The patch that this nanobody covered was a stretch of β-sheet with loops at its edges, on a Streptomycetaceae protein of the lipocalin / cytosolic fatty-acid binding protein family. Valine, leucine, isoleucine and threonine side chains made up much of the surface, with charged residues scattered among them. All the structures and outcomes described here were computed, and none was measured.

Target sequence: MASVVGRYEMTSSDDNYDAYLKAIDVGMIQRNLAGKAKPTEEISENGGRYTLKTLTALKNTEINFVLGEEFDEETFDNRKIRSTVTRDGAKLVHVQKYGENEALIVRTFTDTSMEVTYSAQDVISARTFRRI

Starting nanobody sequence: QVKLEESGGGLVQAGGSLRLSCAASGSLRRFVDVGWFRQAPGKEREFVADINIIFDSTYYADSVKGRFTIYRDNYKNTVYLQMNSLKPEDTAVYYCNALAWRRPEIYWGQGTQVTVSS

Predicted structure:
Amino acid sequence: MASVVGRYEMTSSDDNYDAYLKAIDVGMIQRNLAGKAKPTEEISENGGRYTLKTLTALKNTEINFVLGEEFDEETFDNRKIRSTVTRDGAKLVHVQKYGENEALIVRTFTDTSMEVTYSAQDVISARTFRRI
Amino acid sequence: QVKLEESGGGLVQAGGSLRLSCAASGSLRRFVDVGWFRQAPGKEREFVADINIIFDSTYYADSVKGRFTIYRDNYKNTVYLQMNSLKPEDTAVYYCNALAWRRPEIYWGQGTQVTVSS
């Protein structure tokens, strides 16, 4: 199975990403900035603790977690939410609790890529990243 | 209410083939992925294969690469596992699972027995 540890740069984004961000209540200014961003994601692991960094020209974010353990996440628009990341083979499943609503980010890894879906409410969006 | 109905298991001689089916009670588009796990007696459930519905990409356990093929039919809302060159060690109960994305939840089928005789 492909390793999740590595660096990934975005190569494609579908037309639904803005709608996804709206579905998780990201404001218009932050949605416009995020829609223009070309993020790099870095994933590292040490002793069972994972670090996922999202790097853009405008803003960097970082989350730290242990698989299966709920944690406090600060989102890129500065909200504090409860999240859990689990691993299923070559897949990381990230559930985010925005009050009564849940959002889902599924990262699926190959030797050359990370395929990501983002969903909330009735919206699903897809991005592809190349392993670098 | 999501239901996954597996079929296609049975008894086959080593070297033979079987095709498993996992029929969903609604559109496959409600899932991020649909996959197969298996469990042999006295062993833990293990991953076999997965198809991502959004990207149409597939993943296989090393033990089945080159012998098993997962694919879907959106018209029938069904995911198939074509199993070729079967070996006695492939003997197990095979379970379909799916990850729904609207209200995130993992669904499991009831399982179907595959027995490969030498």
């Amino acid at each position: 199975m492909a390793s999740v540890v590595g660096r990934y740069e975005m190569t494609s984004s579908d037309d639904n990403y803005d709608a996804y961000l709206k579905a998780i209540d990201v404001g218009m200014i932050q949605r416009n900035l995020a829609g223009k961003a070309k993020p790099t994601e870095e994933i590292s692991e040490n002793g069972g603790r994972y670090t996922l960094k999202t790097l853009t020209a405008l803003k960097n974010t970082e989350i730290n977690f242990v698989l299966g353990e709920e944690f406090d996440e600060e989102t890129f628009d500065n909200r504090k939410i409860r999240s859990t990341v689990t691993r299923d083979g070559a897949k990381l499943v990230h559930v985010q609790k925005y009050g009564e609503n849940e959002a889902l980010i599924v990262r699926t890894f190959t030797d050359t890529s990370m395929e990501v879906t983002y969903s909330a409410q009735d919206v699903i969006s897809a991005r592809t990243f190349r392993r670098i | 209410q999501v239901k996954l109905e597996e079929s296609g298991g049975g008894l086959v001689q080593a070297g033979g083939s079987l095709r498993l089916s996992c029929a969903a009670s609604g559109s496959l588009r409600r899932f991020v992925d649909v996959g197969w796990f298996r469990q042999a007696p006295g062993k833990e459930r293990e991953f076999v294969a997965d198809i991502n519905i959004i990207f149409d990409s597939t993943y296989y356990a090393d033990s089945v690469k080159g012998r098993f093929t997962i694919y879907r039919d959106n018209y029938k809302n069904t995911v198939y596992l074509q199993m070729n060159s079967l070996k006695p060690e492939d003997t197990a109960v095979y379970y379909c699972n799916a990850l729904a994305w609207r209200r995130p939840e993992i669904y499991w089928g009831q399982g179907t027995q595959v027995t490969v005789s030498s």

Residues are numbered sequentially along each chain, without an antibody numbering scheme. In the starting model, the binder's CDR1 reached target Lys91 and Val106. CDR2 also met Lys91 and lay over the region around target Glu115 and Thr117, while CDR3 stretched from target Val93 and Leu104 to the loop carrying Asp122. A script chose edits to the binder, and each mutant was built on the running best and compared with it.

The first mutant combined D33T, F55L and R102N, and predicted affinity fell sharply. Binder Asp33 had formed a salt bridge with target Lys91, Phe55 had rested on target Glu115, Val116, Thr117 and Ala126, and Arg102 had leaned against target Asp122. The edits removed two charges and an aromatic ring together. No reliable pose emerged, so their effects could not be separated.

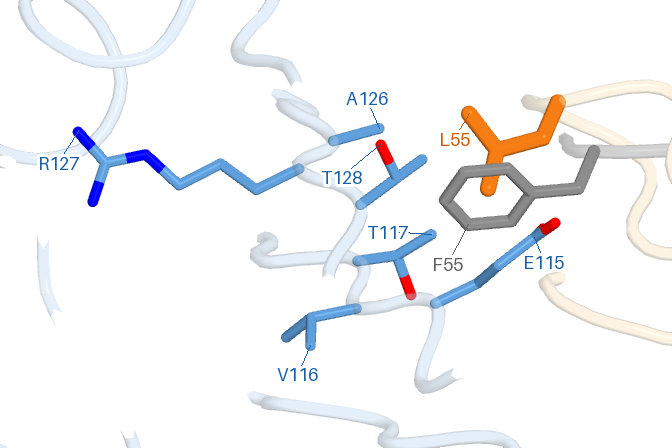
F55L beside target Glu115, Val116, Thr117 and Ala126, with the old side chain in gray, the new one in orange and the target's residues in blue. Here and below, any dashes link polar atoms that lie close in one sampled model; the text goes by what most predictions agree on, which may be fewer bonds.

A100G with P104A was predicted to be very damaging. In CDR3, Ala100 had only grazed target Leu104, whereas the binder's Pro104 had packed against that leucine and target Glu102. Glycine and alanine both allow more backbone freedom than the residues they replaced, so the loop may have lost its shape, though the model was too uncertain to show this.

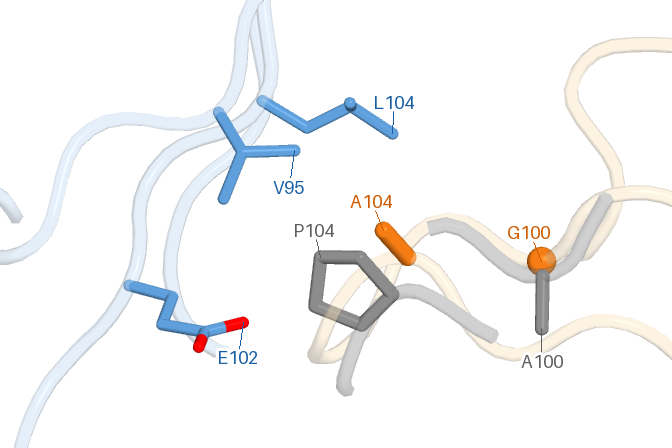
P104A and A100G, with target Val95, Glu102 and Leu104.

With R29Y, F55L and A100G, the modelled interaction got much weaker, and the nanobody had no dependable placement. Binder Arg29 had made no lasting contact with the target, and Ala100 very little. That left the loss of the Phe55 ring over target Val116 and Thr117 as the most visible suspect, without ruling out indirect effects of the other edits.

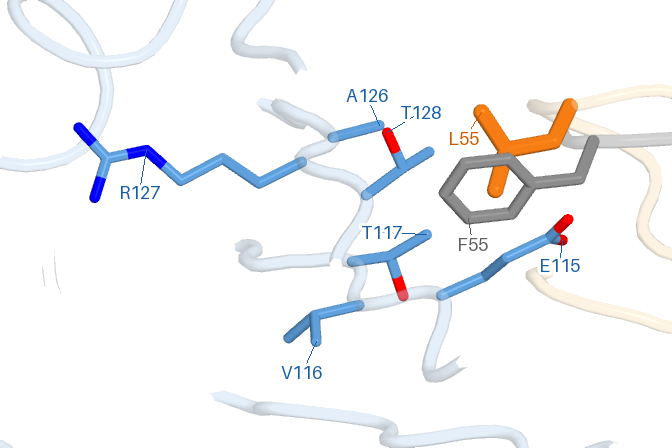
F55L, shown with the target strand from Glu115 to Thr117 and with Ala126.

Pairing F55L with R102K also brought a large drop in predicted affinity. Lysine preserved the binder's positive charge at the position that had faced target Asp122, making it the milder edit chemically. Leucine stayed hydrophobic but lacked the flat face that phenylalanine could lay across a sheet. That may have been the greater cost, but there was no trustworthy pose to check.

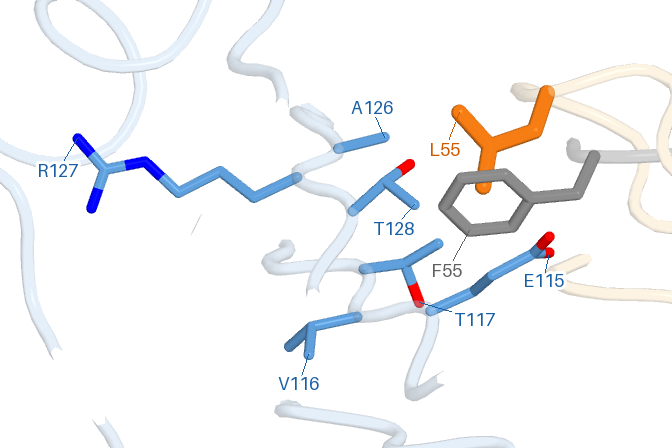
F55L near target Glu115, Thr117, Ala126 and Arg127.

The mutant carrying Y59D and W101L was predicted to bind far more weakly, and its position on the target was unresolved. Binder Tyr59 had packed on target Thr108 and Thr110 and hydrogen-bonded to Glu115, which an aspartate would tend to repel. Binder Trp101 had spread across target Ser119, Asp122, Val123 and Ile124, an area probably too broad for leucine.

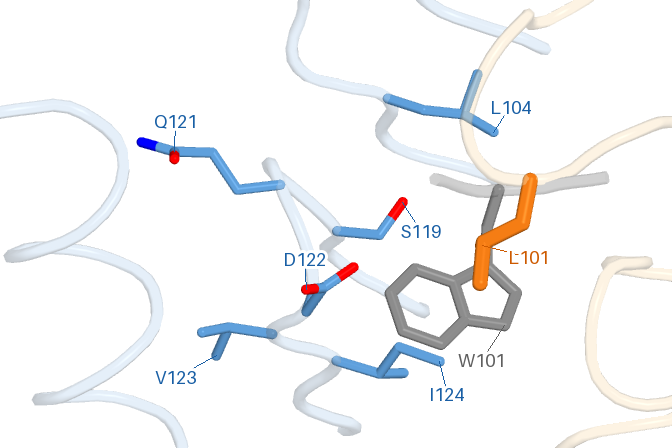
W101L, with target Ser119, Asp122, Val123 and Ile124.

D33S, A100G and R102L together were predicted to be advantageous. Binder Ser33 traded the salt bridge for a hydrogen bond to target Lys91 and still packed against it. Gly100 brushed target Leu104 as alanine had, and Leu102 took over the arginine's packing on target Asp122, so this contact did not seem to need a positive charge. Nearby, binder Leu99 shifted from target Leu104 to Val106, and binder Pro104 gained target Val95. A better seating of CDR3 on these hydrophobic side chains could explain the gain, though no single edit could be credited. All three were carried forward in the new running best.

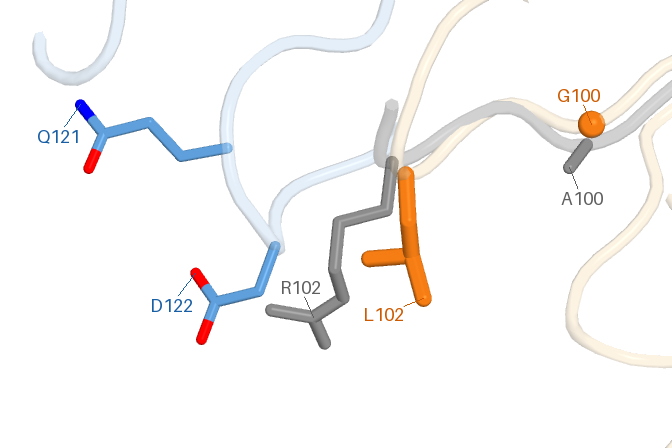
R102L and A100G, with target Gln121 and Asp122.

Adding S33R and P104A lowered predicted affinity steeply and left no credible pose. Arginine put a long, positive side chain where the binder's serine had hydrogen-bonded to target Lys91, inviting both crowding and repulsion. Alanine removed the proline ring that had sat on target Val95, Glu102 and Leu104. Either edit could have been responsible.

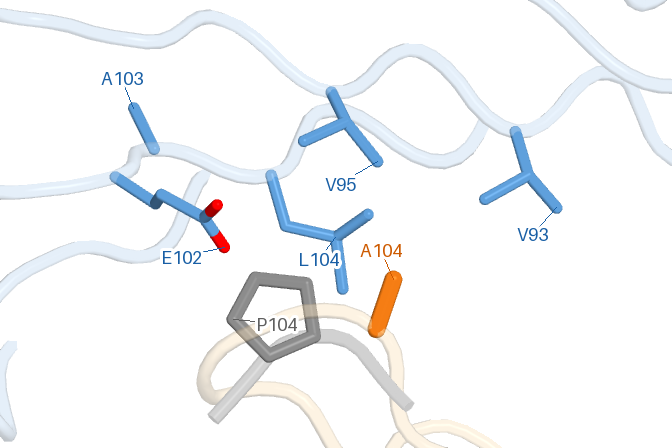
P104A among target Val93, Val95, Glu102 and Leu104.

F55L with G100R was predicted to be strongly damaging, although this complex did keep a readable pose. Binder Leu55 still touched target Glu115, Thr117 and Ala126 but lost Val116, and Arg100 merely skimmed target Leu104. CDR3 rearranged its contacts: Trp101 let go of target Val123, Leu102 moved from target Asp122 to Gln121, Leu99 regained target Leu104, and Ile106 settled on target Asp88. Thinner packing at position 55 and a disturbed loop were plausible causes, but with contacts gained as well as lost, the size of the drop was not fully explained.

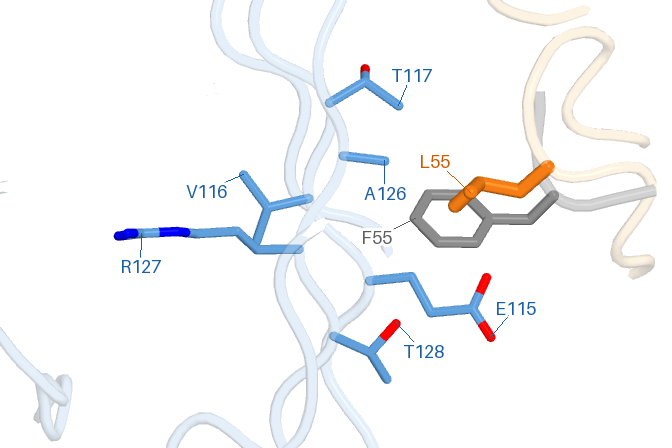
F55L, with target Glu115, Val116, Thr117 and Ala126.

The modelled interaction became far weaker with D50R and W101G. Binder Asp50 had formed a salt bridge with target Lys91, and arginine reversed that charge. Glycine left no side chain where the binder's tryptophan had covered target Ser119 and Asp122 through Ile124. The mutant could not be placed with confidence, and both losses may have contributed.

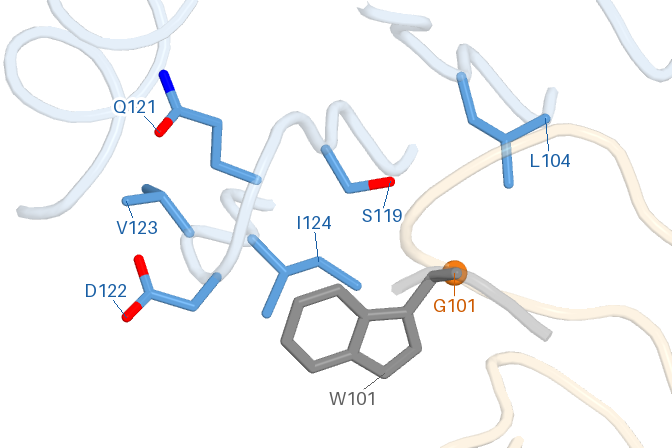
W101G laid onto the earlier design's pose, with target Ser119, Asp122, Val123 and Ile124.

F55L and W101Y sent predicted affinity down a long way, again without a settled pose. Tyrosine kept binder position 101 aromatic, but offered a smaller, more polar surface to target Val123 and Ile124. Because the Phe55 ring on target Val116 and Thr117 was removed at the same time, the mutant could not show whether tyrosine alone would have served.

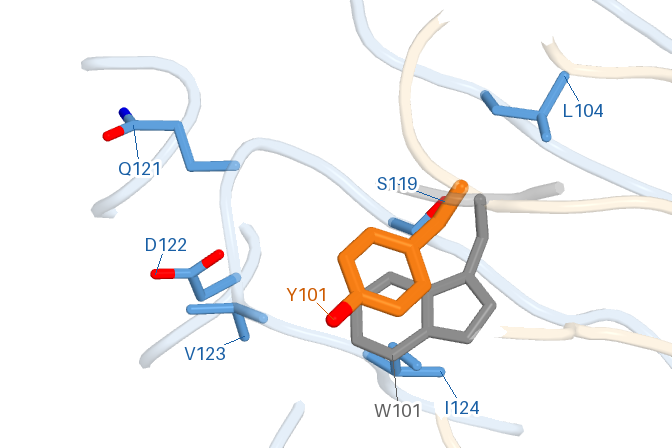
W101Y beside target Ser119, Val123 and Ile124.

Three CDR2 edits, N52S, I54R and Y59W, were predicted to be highly damaging as a set. Binder Asn52 had been in only marginal contact with target Thr108. Ile54, however, had nestled against target Thr117 and Ile124, a largely nonpolar spot that probably suited arginine poorly. Tryptophan at binder position 59 added bulk and lacked the tyrosine hydroxyl, the likely partner of target Glu115. The model gave no firm replacement contacts.

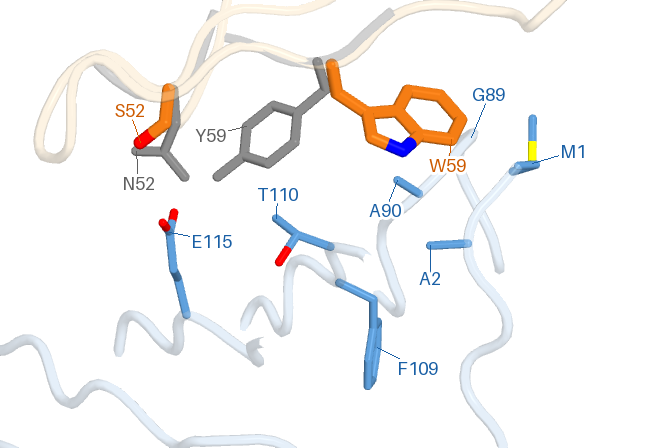
Y59W and N52S, with target Ala90, Thr110 and Glu115.

When W101L was combined with P104T, predicted binding weakened greatly and the docking became uncertain. The binder's Trp101 had covered the target around Val123 and Ile124, and its Pro104 had rested on target Val95, Glu102 and Leu104. Replacing both probably cost CDR3 some nonpolar surface, along with the backbone restraint of proline.

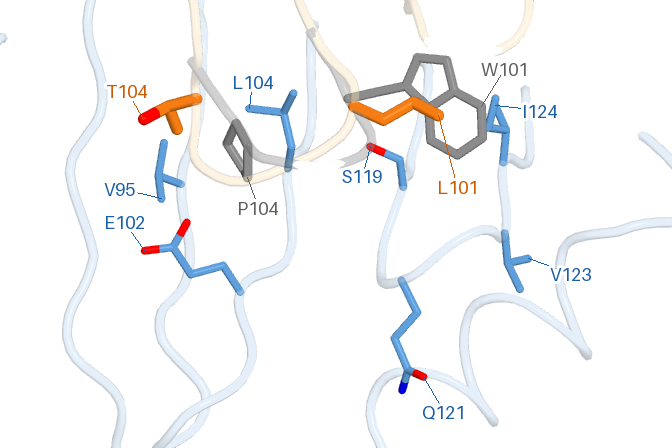
W101L and P104T, with target Val95, Leu104, Val123 and Ile124.

For N52F with Y59E, the outcome was a much weaker modelled interaction with no clear pose. Phenylalanine introduced a large ring where the binder's asparagine had hardly reached target Thr108. Glutamate, like the earlier aspartate, swapped the Tyr59 ring and its hydrogen bond for a negative charge near target Glu115. All the replacements tried for this tyrosine had lacked its phenol group, though each had come with other edits.

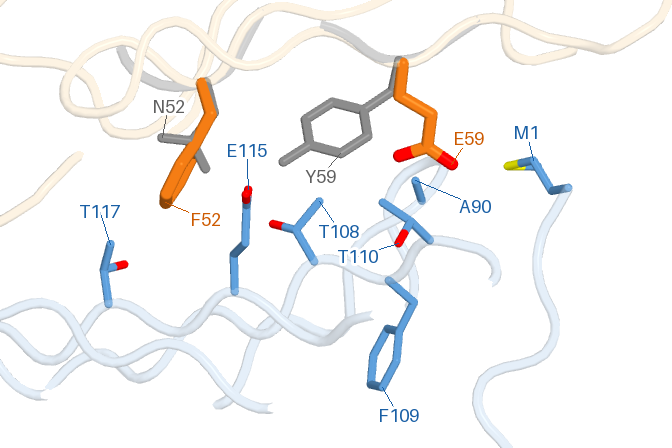
Y59E and N52F laid onto the earlier design's pose, with target Thr108, Thr110 and Glu115.

S33Y, F55L and L99I produced a steep fall in predicted affinity. Tyrosine may have been too large for the space beside target Lys91, where both aspartate and serine had fitted. Isoleucine branches closer to the backbone than binder Leu99 did, which could have upset its packing on target Val93 and Val106. With the Phe55 ring also gone and the pose unreliable, these remained guesses.

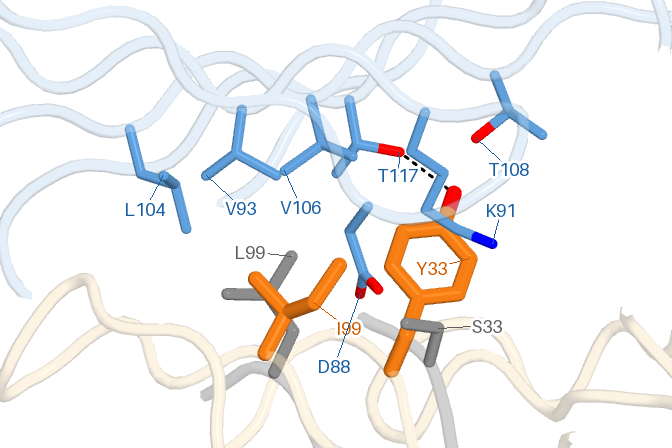
L99I and S33Y, with target Lys91, Val93 and Val106.

The CDR3 mutant with N97F, L99F and P104E was predicted to be severely damaged, and it found no consistent position on the target. Binder Asn97 had scarcely touched target Asp88, while Leu99 had already been packed against target Val93 and Val106, so two new rings may have crowded the interface. Glutamate in place of the binder's proline would also have brought a negative charge toward target Glu102.

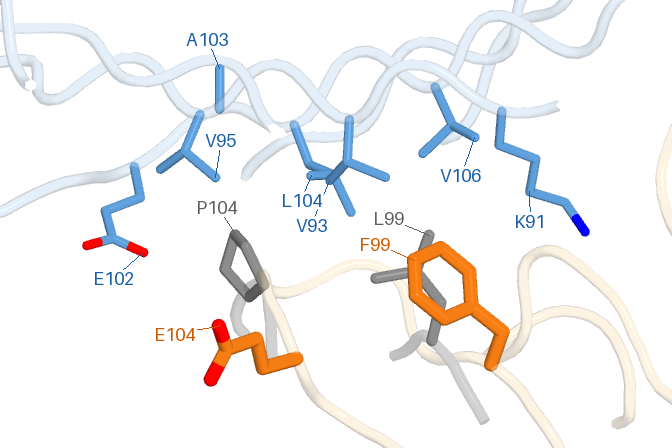
L99F and P104E, with target Val93, Val95, Glu102 and Val106.

With V32F and F55N, predicted affinity dropped heavily. Binder Val32 had packed on target Val106, where phenylalanine might not have had room. Asparagine at binder position 55, like leucine before it, lacked the broad ring that had lain across target Glu115 to Thr117, and it was polar as well. No convincing pose was available to distinguish these explanations.

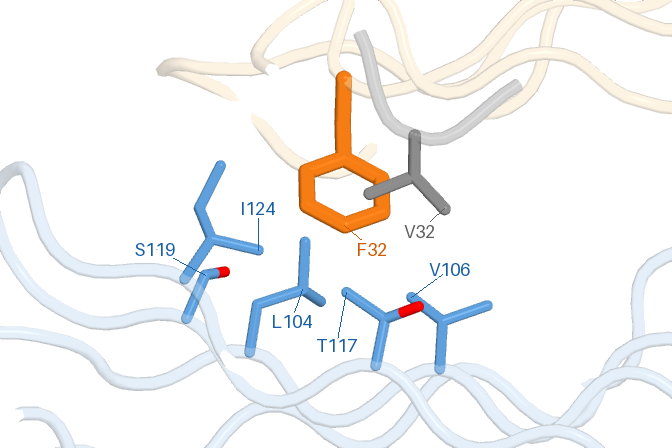
V32F, with target Leu104, Val106 and Thr117.

L28F with I106F made the modelled interaction stronger. Binder position 28 had no persistent target contact before or after the edit. The binder's Ile106 had only brushed target Asp88, but Phe106 packed against both Asp88 and Val93, suggesting that the larger ring filled available space. Elsewhere, binder Tyr59 gained target Ala90, and binder Asp62 hydrogen-bonded to the backbone of target Met1. The contacts pointed toward I106F, although an indirect contribution from L28F could not be excluded. Both edits were kept.

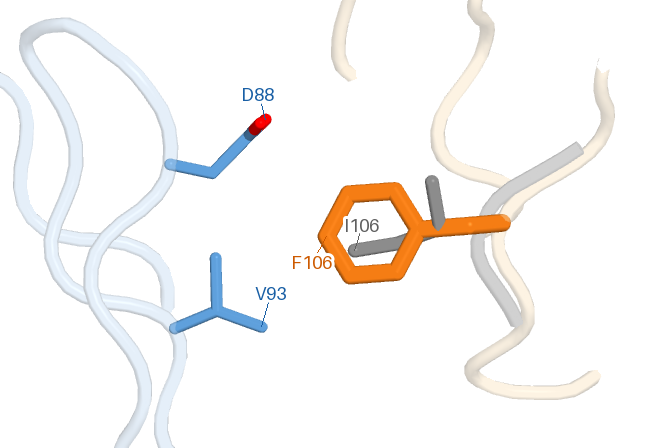
I106F beside target Asp88 and Val93.

That mutant was the best design overall. It carried L28F, D33S, A100G, R102L and I106F, had a confidently modelled interface, and was predicted to bind far more strongly than the starting nanobody.

Final nanobody sequence: QVKLEESGGGLVQAGGSLRLSCAASGSFRRFVSVGWFRQAPGKEREFVADINIIFDSTYYADSVKGRFTIYRDNYKNTVYLQMNSLKPEDTAVYYCNALGWLRPEFYWGQGTQVTVSS

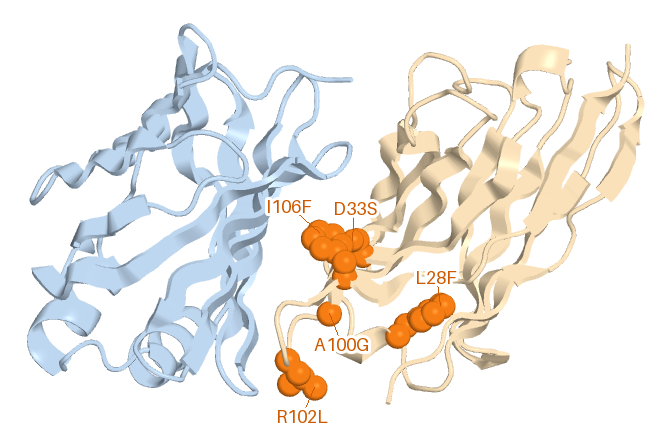
The whole final complex, with the target in pale blue, the binder in pale orange and the side chains that differ from the start as orange spheres.

For this target, the predictions favored broad aromatic side chains laid over the sheet: binder Phe55 on the Glu115 to Thr117 strand, Trp101 around Val123 and Ile124, Tyr59 on Thr108 and Thr110 with a hydrogen bond to Glu115, and Phe106 on Asp88 and Val93. The binder's compact nonpolar Val32, Ile54, Leu99 and Pro104 covered the target's valines, leucine and isoleucine, while its framework residues Phe37 and Phe47 met target Asp88 and Gly89.

Among the polar contacts, the favored design offered target Lys91 an acid at binder position 50 and a small hydrogen-bonding residue at 33, and gave target Glu115 a further partner in binder Ser57. Leucine at binder position 102 sufficed against target Asp122, with glycine at 100. The predictions argued against shrinking the aromatic residues, replacing binder Pro104, adding bulk at binder positions 32, 33 or 99, and placing positive charge near target Lys91 or negative charge near target Glu102 and Glu115. Since every mutant carried several edits, these preferences were inferences from combinations.